User: The target is a DUF465 domain-containing protein from Rickettsiales, possibly just one domain of it: MSMSYIPPKDMHLDELKQEHSDLNELIDDSEKNKNLSEFTIQKLKKRKLFLKDKISNLSTKLYPDIIA
The starting binder is an antibody Fv: VH: EVQLVQSGAEVKKPGESLRISCKGSGYNFTVYPLSWVRQMPGKGLEWMGRIYPRYSITNYSPSFQGHVTLSADKSISTAYLQWSSLKASDTAIYYCARLINNPHPIMGSWGQGTLVTVSS VL: DIQMTQSPSSLSASVGDRVTITCRASQSISDYLNWYQQKPGKAPKLLIYAASNLASGVPSRFSGRLSGTDFTLTISSLQPEDFATYYCQQSKSKPFTFGQGTKVEIK

The predicted pose of the binder on its target:
């Protein structure tokens, strides 16, 4: 039995989840402290939505597709 | 394996500028924030601040706000700690550390430290 | 800012002793408390995260507990390699402050 059938998907998914969590904190801080431009905040929010979608897609696909 | 390799020891005079570096490997450098920690001779650890390399967004401890600058160059997976004008009280060992589990981070991976000596 | 008050500042102990180090937070930090070990001339090393979880490779003689804002690190049977300085750090909110450290020395 090869370790490849338990793939490193948790590393990639973990990285996306970490960045999504980081963006939540950065956006929350910027709204409290007013330390980032509105343009920057919108870029962070856009990136956050992208990560949310990617996390959702990877969570539904990874186990069976990687092992096959 | 996650590795953080810091630049070598520095001997400087008060008023001089300095930039020290921390190069990350074995992980996606842009995904994880990185912190700097100061340890003055014979003293404890002090959290200085952190940087998110992808966004170049920094958070400073109030004690270091305005005294140091954190930056990163994503293209070479390197973070920097910089002073425009060193003081003798900046004599210390400086560590970089990778943060995971934000917003309640854990410093699981540390650089080897950079000794900065500032003497008149 | 959340202050972490660590005690004692130093202690002397013999191999085999049970050693307890305490950190007190100035306000509630839930279980967002990490412990680090630092040997002379070396970078700190993570021992415990989230108050009570052992980091990978850390011997089971190390344990962490919390009660309210009081956190303890216990070494059940001190070994020669455990003589070091220990730091707590709160990770509840920025700035992520450390305790002042506890030096564990040979008696």
């Amino acid at each position: 039995m090869s370790m490849s059938y338990i793939p490193p998907k948790d590393m990639h998914l973990d990285e996306l989840k970490q960045e999504h969590s980081d963006l939540n904190e950065l956006i929350d801080d910027s709204e409290k402290n007013k330390n980032l431009s509105e343009f920057t905040i919108q870029k962070l929010k856009k990136r956050k939505l992208f990560l949310k979608d990617k996390i959702s897609n990877l969570s539904t696909k990874l186990y069976p597709d990687i092992i096959a | 394996e996650v590795q953080l390799v810091q630049s070598g020891a520095e001997v400087k005079k008060p008023g001089e500028s300095l930039r020290i570096s921390c190069k990350g490997s074995g992980y996606n450098f842009t995904v994880y924030p990185l912190s700097w920690v100061r340890q003055m001779p014979g003293k404890g650890l002090e959290w200085m601040g952190r940087i998110y390399p992808r966004y170049s967004i920094t958070n400073y401890s109030p004690s270091f706000q305005g005294h140091v600058t954190l930056s990163a160059d994503k293209s070479i997976s390197t973070a920097y700690l910089q002073w425009s004008s060193l003081k003798a009280s900046d004599t210390a060992i400086y560590y970089c550390a990778r943060l995971i589990n934000n917003p309640h981070p854990i410093m699981g991976s540390w650089g080897q430290g950079t000794l900065v000596t500032v003497s008149s | 800012d959340i202050q972490m008050t660590q005690s004692p500042s130093s202690l002397s102990a013999s191999v085999g002793d049970r050693v307890t180090i305490t950190c007190r937070a100035s306000q509630s930090i839930s279980d967002y408390l990490n412990w680090y070990q630092q040997k002379p001339g070396k970078a700190p090393k993570l021992l415990i995260y989230a108050a009570s979880n052992l980091a990978s490779g850390v011997p089971s003689r190390f344990s962490g507990r919390l009660s309210g804002t009081d956190f303890t690190l216990t070494i059940s049977s001190l070994q020669p390699e455990d003589f070091a300085t220990y730091y707590c750090q709160q990770s509840k909110s920025k700035p992520f402050t450390f305790g002042q450290g506890t030096k564990v020395e040979i008696k």
What is the site like?

Expert: It is mostly helical. The target's acidic E15, E19, D22, E25 and D29 lie alongside hydrophobic L26 and L44 and basic K43 and R47. Numbering runs sequentially along each chain, and the best design so far is called the parent. Every structure, gain, loss and tie here is computed rather than measured.

User: How does heavy-chain P33A alter the interaction?

Expert: It is predicted to leave it about the same, so the parent stays. The proline in CDR-H1 rests against target D22, while alanine hardly reaches it, suggesting that this contact contributes little.

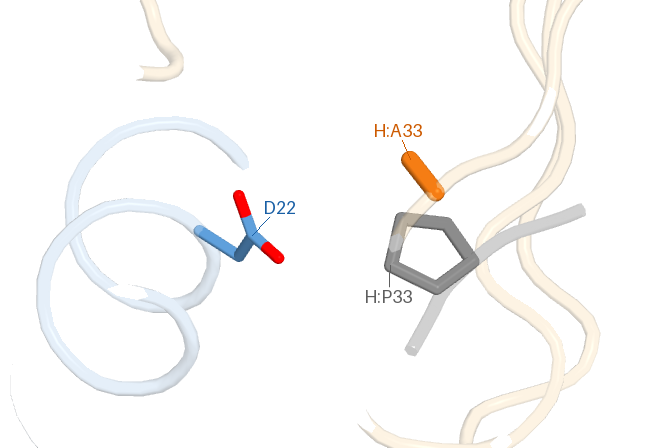
Heavy-chain P33A beside target D22, with the old side chain gray, the new one orange and target residues blue. Each close-up shows one of several predicted models, with close polar atoms joined by dashes; the text counts only contacts that most of the models share.

User: True or false: heavy-chain Y55F costs some predicted binding.

Expert: False; it gains predicted binding and becomes the parent. This CDR-H2 tyrosine hydrogen-bonds to target E19 and lies against L23, L26 and L44. Phenylalanine instead meets K43, L44 and R47, while heavy-chain Y52 takes over E19 and L23. Losing the hydroxyl may free the ring to settle against the leucine and the long aliphatic stems of the basic residues.

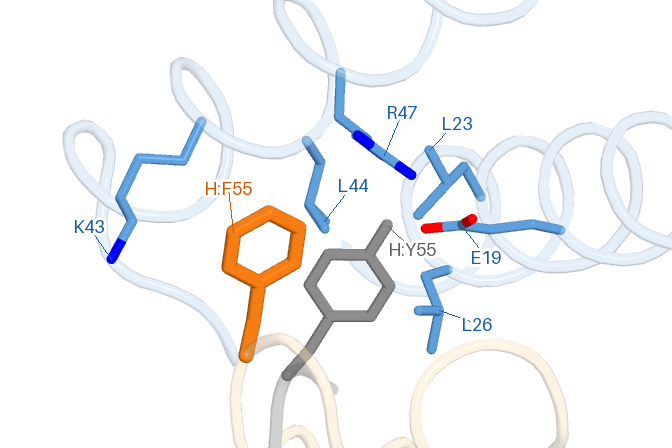
Heavy-chain Y55F with target E19, L23, L26, K43, L44 and R47.

User: Would heavy-chain N102I be expected to mature affinity?

Expert: Yes, predicted affinity rises, and this candidate is the new parent. The CDR-H3 asparagine hydrogen-bonds to target D22 and, through backbone, S21; isoleucine leans on Q18 instead. Those bonds may barely repay the cost of shedding water, though the contacts alone do not explain the gain.

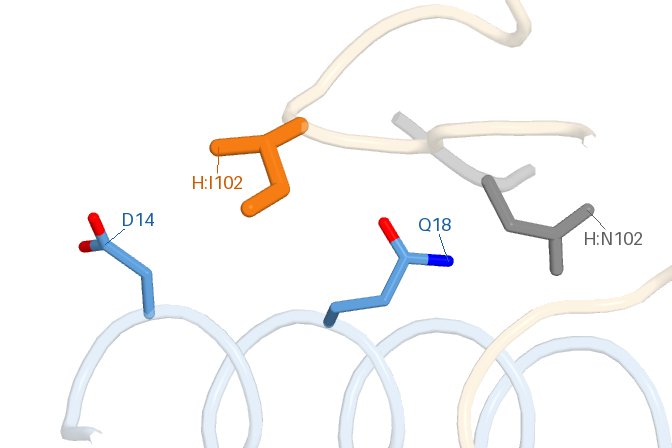
Heavy-chain N102I near target D14 and Q18, with the old binder laid onto the new pose.

User: Would heavy-chain P33A and F55Y with light-chain K94R raise or lower predicted binding?

Expert: Lower it, most likely, so the parent stays. The restored tyrosine returns to target E19, giving up K43 and R47. Alanine loosens contact with D22, and arginine in CDR-L3 keeps the salt bridges to E25 and D29. Undoing the earlier gain at heavy-chain 55 is the likeliest cause.

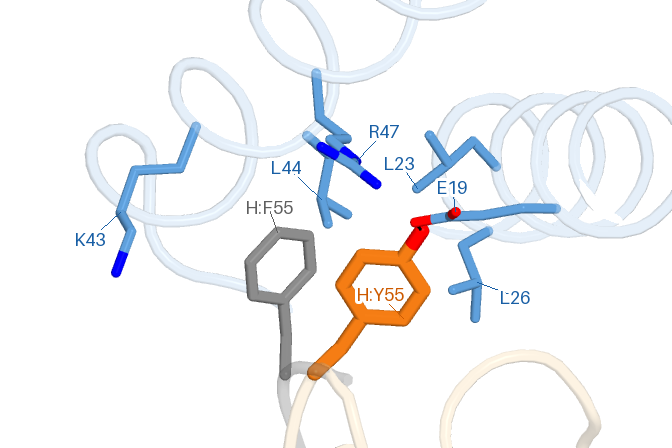
Heavy-chain F55Y with target E19, L23, L26, K43, L44 and R47.

User: What do heavy-chain Y27T, N28D and Y52E do to the interaction?

Expert: They sharply diminish it in the prediction and are dropped. No reliable pose emerges. In the parent, heavy-chain Y27 and N28 lie by target Y5, and Y52 contacts E19, L23 and L26. Removing that ring and adding negative charges near an acidic helix plausibly both hurt.

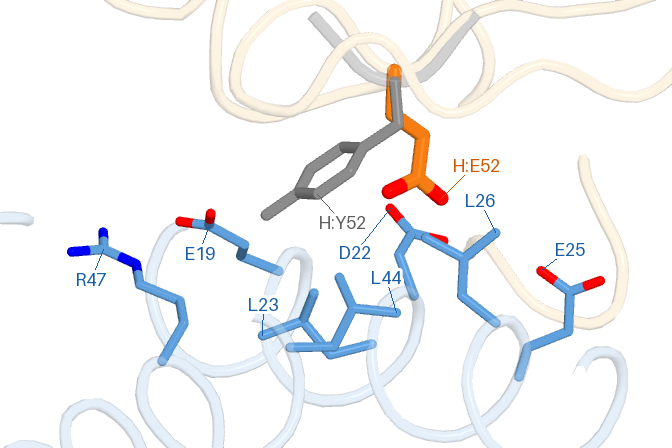
Heavy-chain Y52E laid onto the parent's pose, near target E19, D22, L23, E25 and L26.

User: True or false: heavy-chain G26A, T30A and P33W are expected to cost binding.

Expert: True, predicted binding falls, and the parent stays. Position 26 still only brushes target Y5, and position 30 loses its faint touch on E19. Tryptophan reaches L26 instead of D22, and the pose moves, separating heavy-chain V31 from E15 and Y52 from E19. The large ring may not fit.

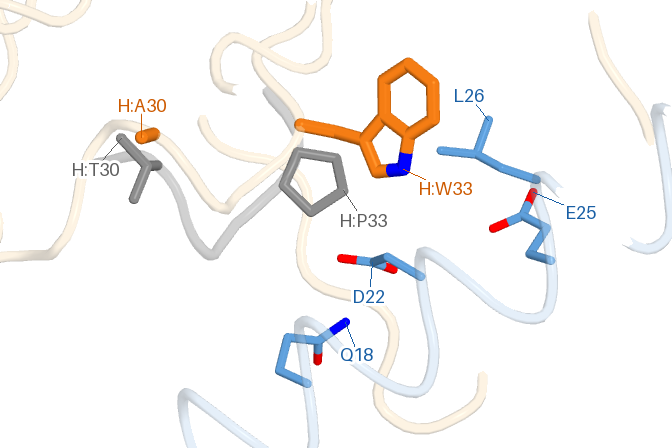
Heavy-chain P33W and T30A with target Q18, D22, E25 and L26.

User: Are heavy-chain I100L and I106F with light-chain K94R predicted to be affinity-maturing?

Expert: Yes, by prediction, and all are carried forward. The contacts do not show why: in CDR-H3, position 100 still grazes target Q18 and 106 makes no lasting contact, while light-chain R94 bridges E25 and D29 just as lysine does. No single replacement can take the credit.

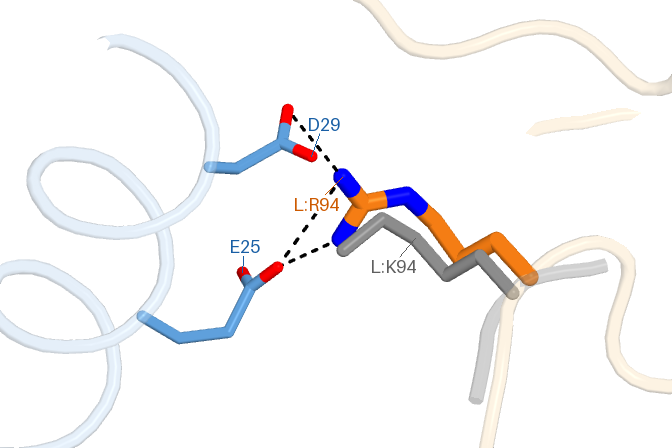
Light-chain K94R with target E25 and D29.

User: Relative to this parent, where do heavy-chain Y52F, L99I and N101D take predicted binding?

Expert: Far lower, most likely, so they are discarded. Phenylalanine loses the hydrogen bond to target E19, and position 99 remains marginal at Q18. N101 in CDR-H3 hydrogen-bonds to D22, whereas aspartate sets a negative charge beside D22 and E25. That repulsion is the leading suspect.

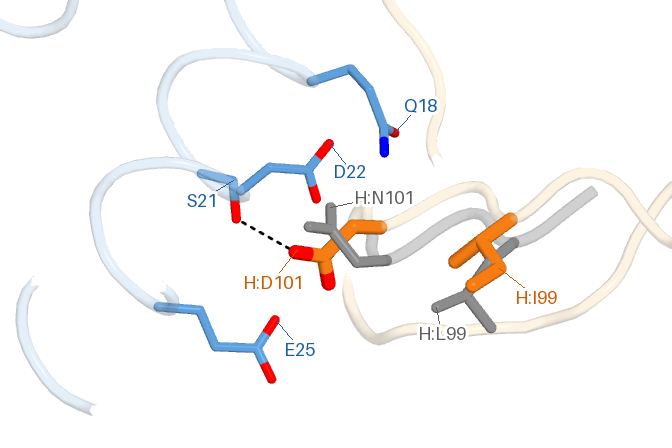
Heavy-chain N101D and L99I with target Q18, S21, D22 and E25.

User: How does heavy-chain Y52F with light-chain N53T and K92R alter the interaction?

Expert: The modelled interaction is about the same, and the parent stays. Phenylalanine trades target E19 and L23 for D22 while keeping L26, and neither light-chain position engages the target steadily. The hydroxyl seems dispensable, which strengthens the case against heavy-chain N101D.

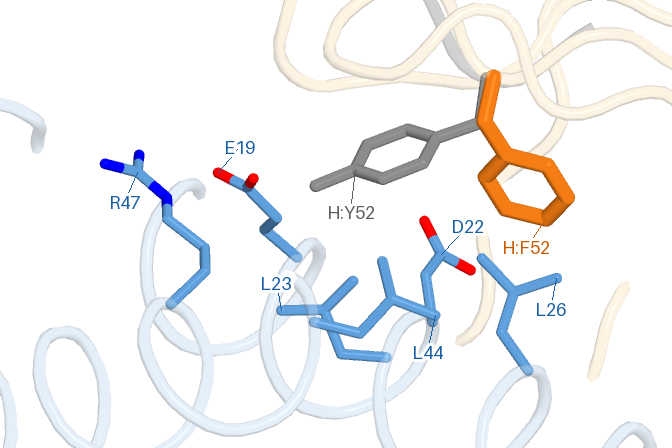
Heavy-chain Y52F with target E19, D22, L23 and L26.

User: True or false: heavy-chain Y32Q is expected to cost binding.

Expert: True, predicted binding drops, so tyrosine is kept. Its ring in CDR-H1 lies against target E15 and Q18, whereas glutamine only skims Q18. Heavy-chain V31 and Y52 also lose E15 and E19, respectively, so the ring probably helps seat the neighbouring residues.

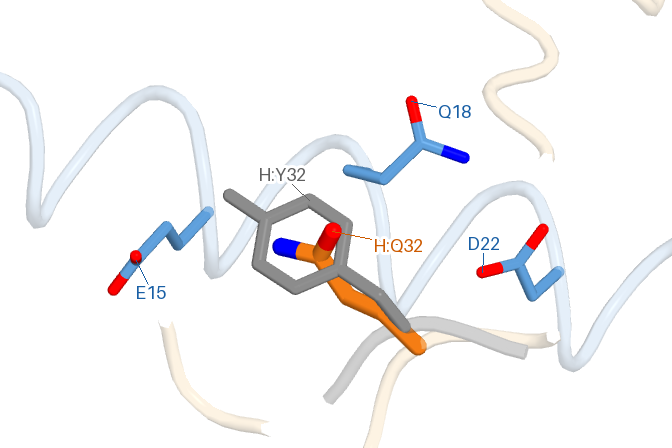
Heavy-chain Y32Q with target E15, Q18 and D22.

User: Would heavy-chain P33G, R50G and L99I be expected to mature affinity?

Expert: No, they severely erode predicted affinity and are set aside. Removing R50 from CDR-H2 eliminates its salt bridge to target E25. G33 scarcely meets D22, and position 99 moves its light touch from Q18 to D22. The lost charge pair probably matters, and the glycines may also loosen the loops.

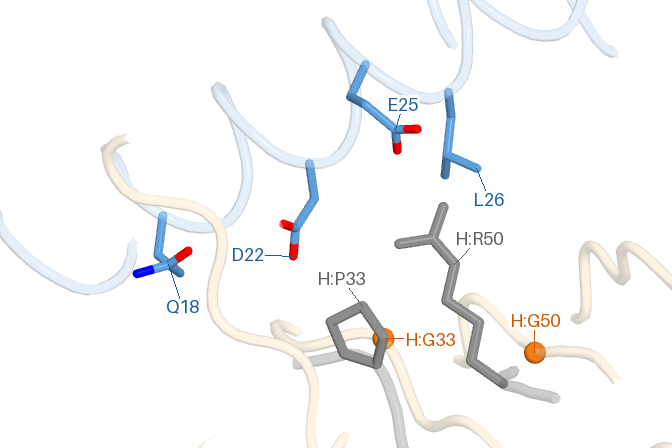
Heavy-chain P33G and R50G with target Q18, D22, E25 and L26.

User: Would heavy-chain I57Y raise or lower predicted binding?

Expert: It is expected to lower it greatly, so isoleucine stays. In CDR-H2, I57 nestles against target L26, T40 and L44. Tyrosine keeps L26 but turns toward L36, hydrogen-bonding to D29 and N35, while heavy-chain Y52 loses E19 and L23. The new bonds apparently cannot replace a snug hydrophobic fit.

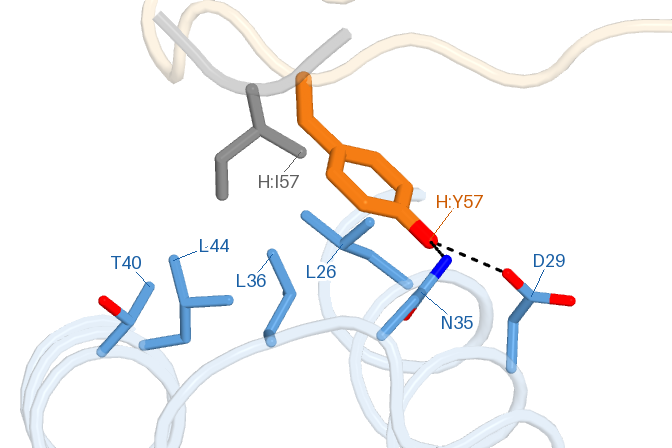
Heavy-chain I57Y with target L26, D29, N35, L36, T40 and L44.

User: What does heavy-chain F55G do to the interaction?

Expert: It weakens the predicted interaction drastically, and the parent stays. Glycine has no side chain to cover target K43, L44 and R47, and the binder has no dependable placement. The ring appears to be an anchor.

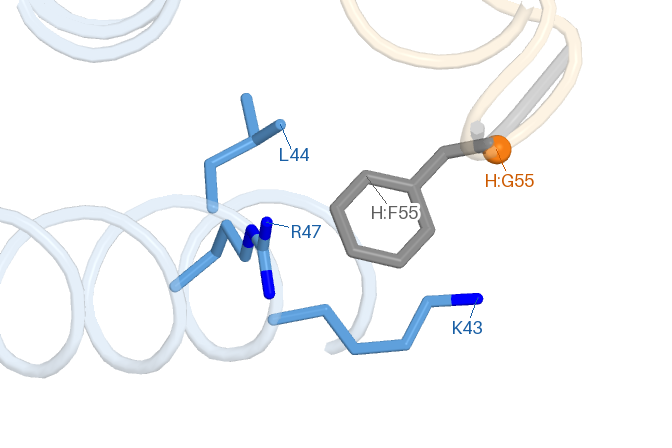
Heavy-chain F55G laid onto the parent's pose, with target K43, L44 and R47.

User: True or false: heavy-chain N28W, R54Q and L100R are expected to cost binding.

Expert: True, much predicted binding is lost, and none of them is kept. R54 in CDR-H2 forms a salt bridge with target E19 and lies against R47 despite their like charges; glutamine merely brushes S4 and Y5. Tryptophan finds P8, and position 100 remains peripheral at Q18. The missing bridge is a plausible cause.

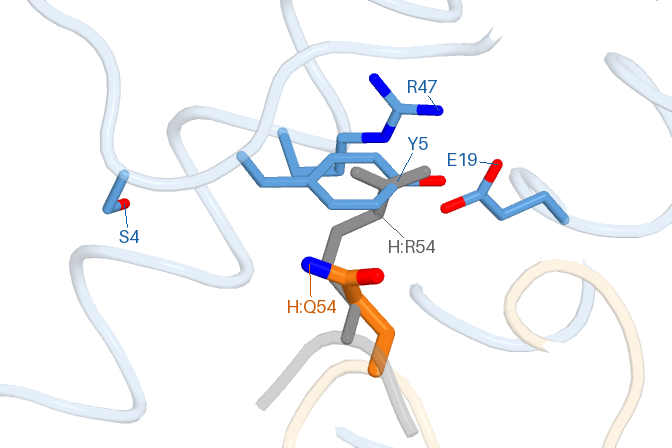
Heavy-chain R54Q with target S4, Y5, E19 and R47.

User: Are heavy-chain T30L, Y52S and R54Y predicted to be affinity-maturing?

Expert: No, modelled affinity falls steeply, so the parent stays. Serine gives up the ring's packing, and the E19 salt bridge disappears. The binder repositions, with L30 on target L26 and Y54 along D22, E25, L26 and D29. These contacts seem poor compensation, particularly as heavy-chain N101 loses S21 and D22.

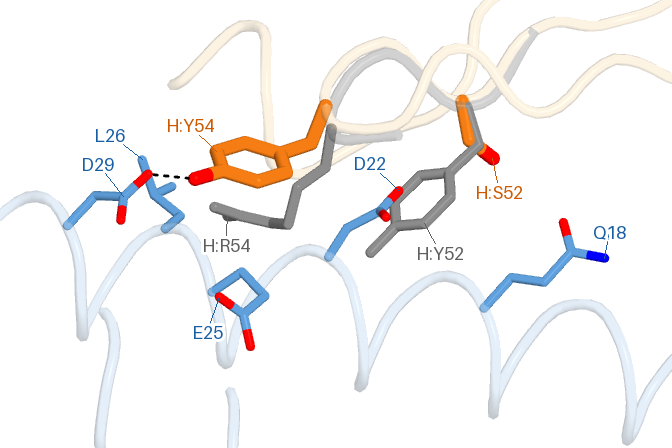
Heavy-chain R54Y and Y52S with target Q18, D22, E25, L26 and D29, the old binder laid onto the new pose.

User: Would heavy-chain V31F, Y52F and P105K raise or lower predicted binding?

Expert: Raise it, most likely, making this candidate the parent. F31 in CDR-H1 adds target L16 to valine's contacts with E15 and E19, and heavy-chain N28 gains a hydrogen bond to E15. F52 leaves E19 and L23 to lie on D22 and L26. K105 in CDR-H3 forms a salt bridge with E25, where proline has no stable contact. Broader packing and the added charge may both help, but neither is tested alone.

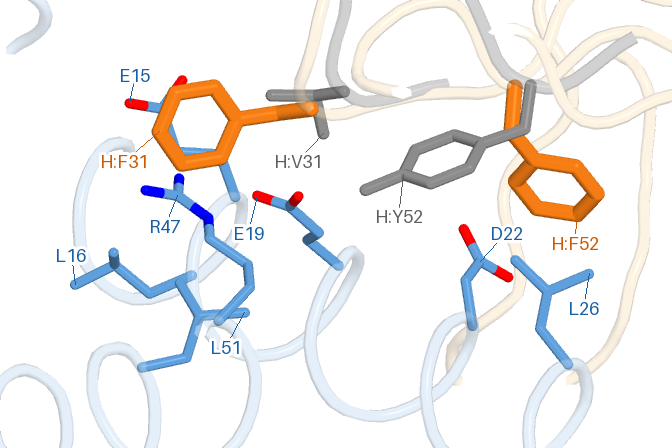
Heavy-chain V31F and Y52F with target E15, L16, E19, D22 and L26.

User: How do heavy-chain P33N, R54E and N101Y alter the interaction?

Expert: They greatly diminish it in the prediction and are dropped. With no trustworthy pose, only the parent's contacts offer clues. Glutamate would repel target E19, tyrosine could disrupt asparagine's hydrogen bonds to S21 and D22, and replacing proline may alter the packing on D22.

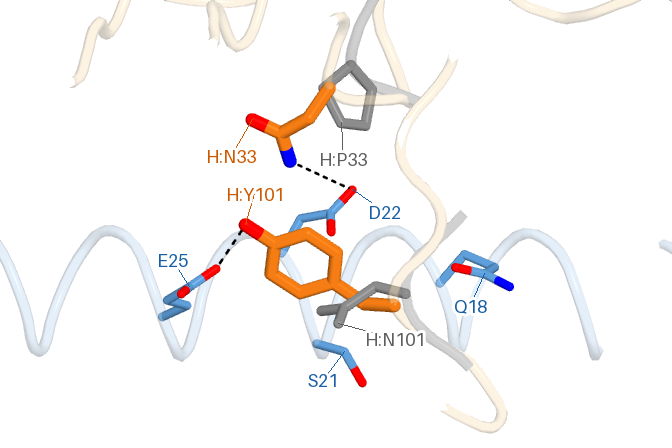
Heavy-chain N101Y and P33N with target Q18, S21, D22 and E25.

User: True or false: heavy-chain T30M is expected to cost binding.

Expert: False; predicted binding is about unchanged, and the parent stays. Threonine and methionine both only graze target E19, so the longer side chain seems to add little at this edge of CDR-H1.

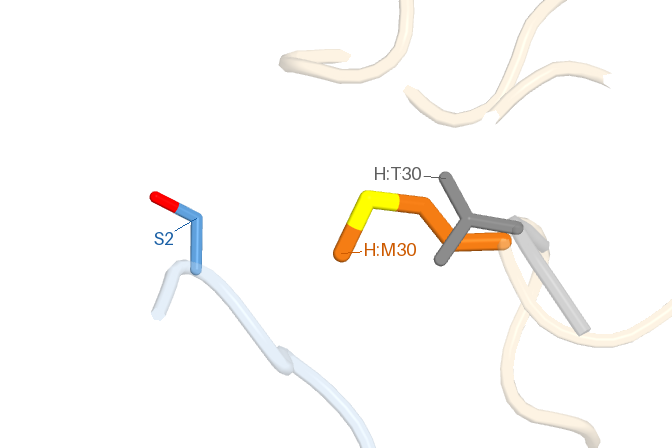
Heavy-chain T30M with target S2.

User: Which design is best overall?

Expert: The one carrying heavy-chain V31F, Y52F, Y55F, I100L, N102I, P105K and I106F with light-chain K94R. It is predicted to bind far better than the start, with a confidently modelled interface: VH: EVQLVQSGAEVKKPGESLRISCKGSGYNFTFYPLSWVRQMPGKGLEWMGRIFPRFSITNYSPSFQGHVTLSADKSISTAYLQWSSLKASDTAIYYCARLLNIPHKFMGSWGQGTLVTVSS VL: DIQMTQSPSSLSASVGDRVTITCRASQSISDYLNWYQQKPGKAPKLLIYAASNLASGVPSRFSGRLSGTDFTLTISSLQPEDFATYYCQQSKSRPFTFGQGTKVEIK

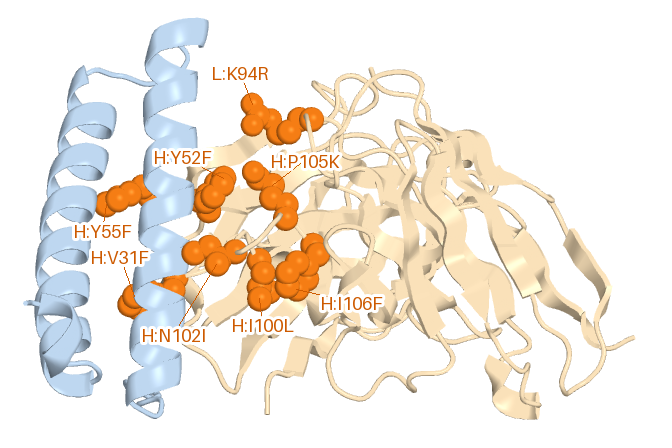
The final complex, with the target pale blue, the binder pale orange and side chains that differ from the start as orange spheres.

User: What does this target want from a binder?

Expert: The predictions favor positive charges facing its acidic helix: heavy-chain R54 at target E19, heavy-chain R50 and K105 at E25, and light-chain R94 at E25 and D29. Neutral, polar heavy-chain N101 suits S21 and D22.

They also favor well-fitted hydrophobic side chains. The clearest cases are heavy-chain F55 against target K43, L44 and R47, I57 against L26, T40 and L44, Y32 against E15 and Q18, and I102 near K17 and S21. Rings at heavy-chain 31 and 52 extend the packing along the helix.

They disfavor tyrosine at heavy-chain 57 and the loss of the rings at 32 or 55. On evidence from combined replacements only, they also disfavor acidic residues at heavy-chain 52, 54 or 101, tryptophan at 33, and removing the arginines at 50 or 54.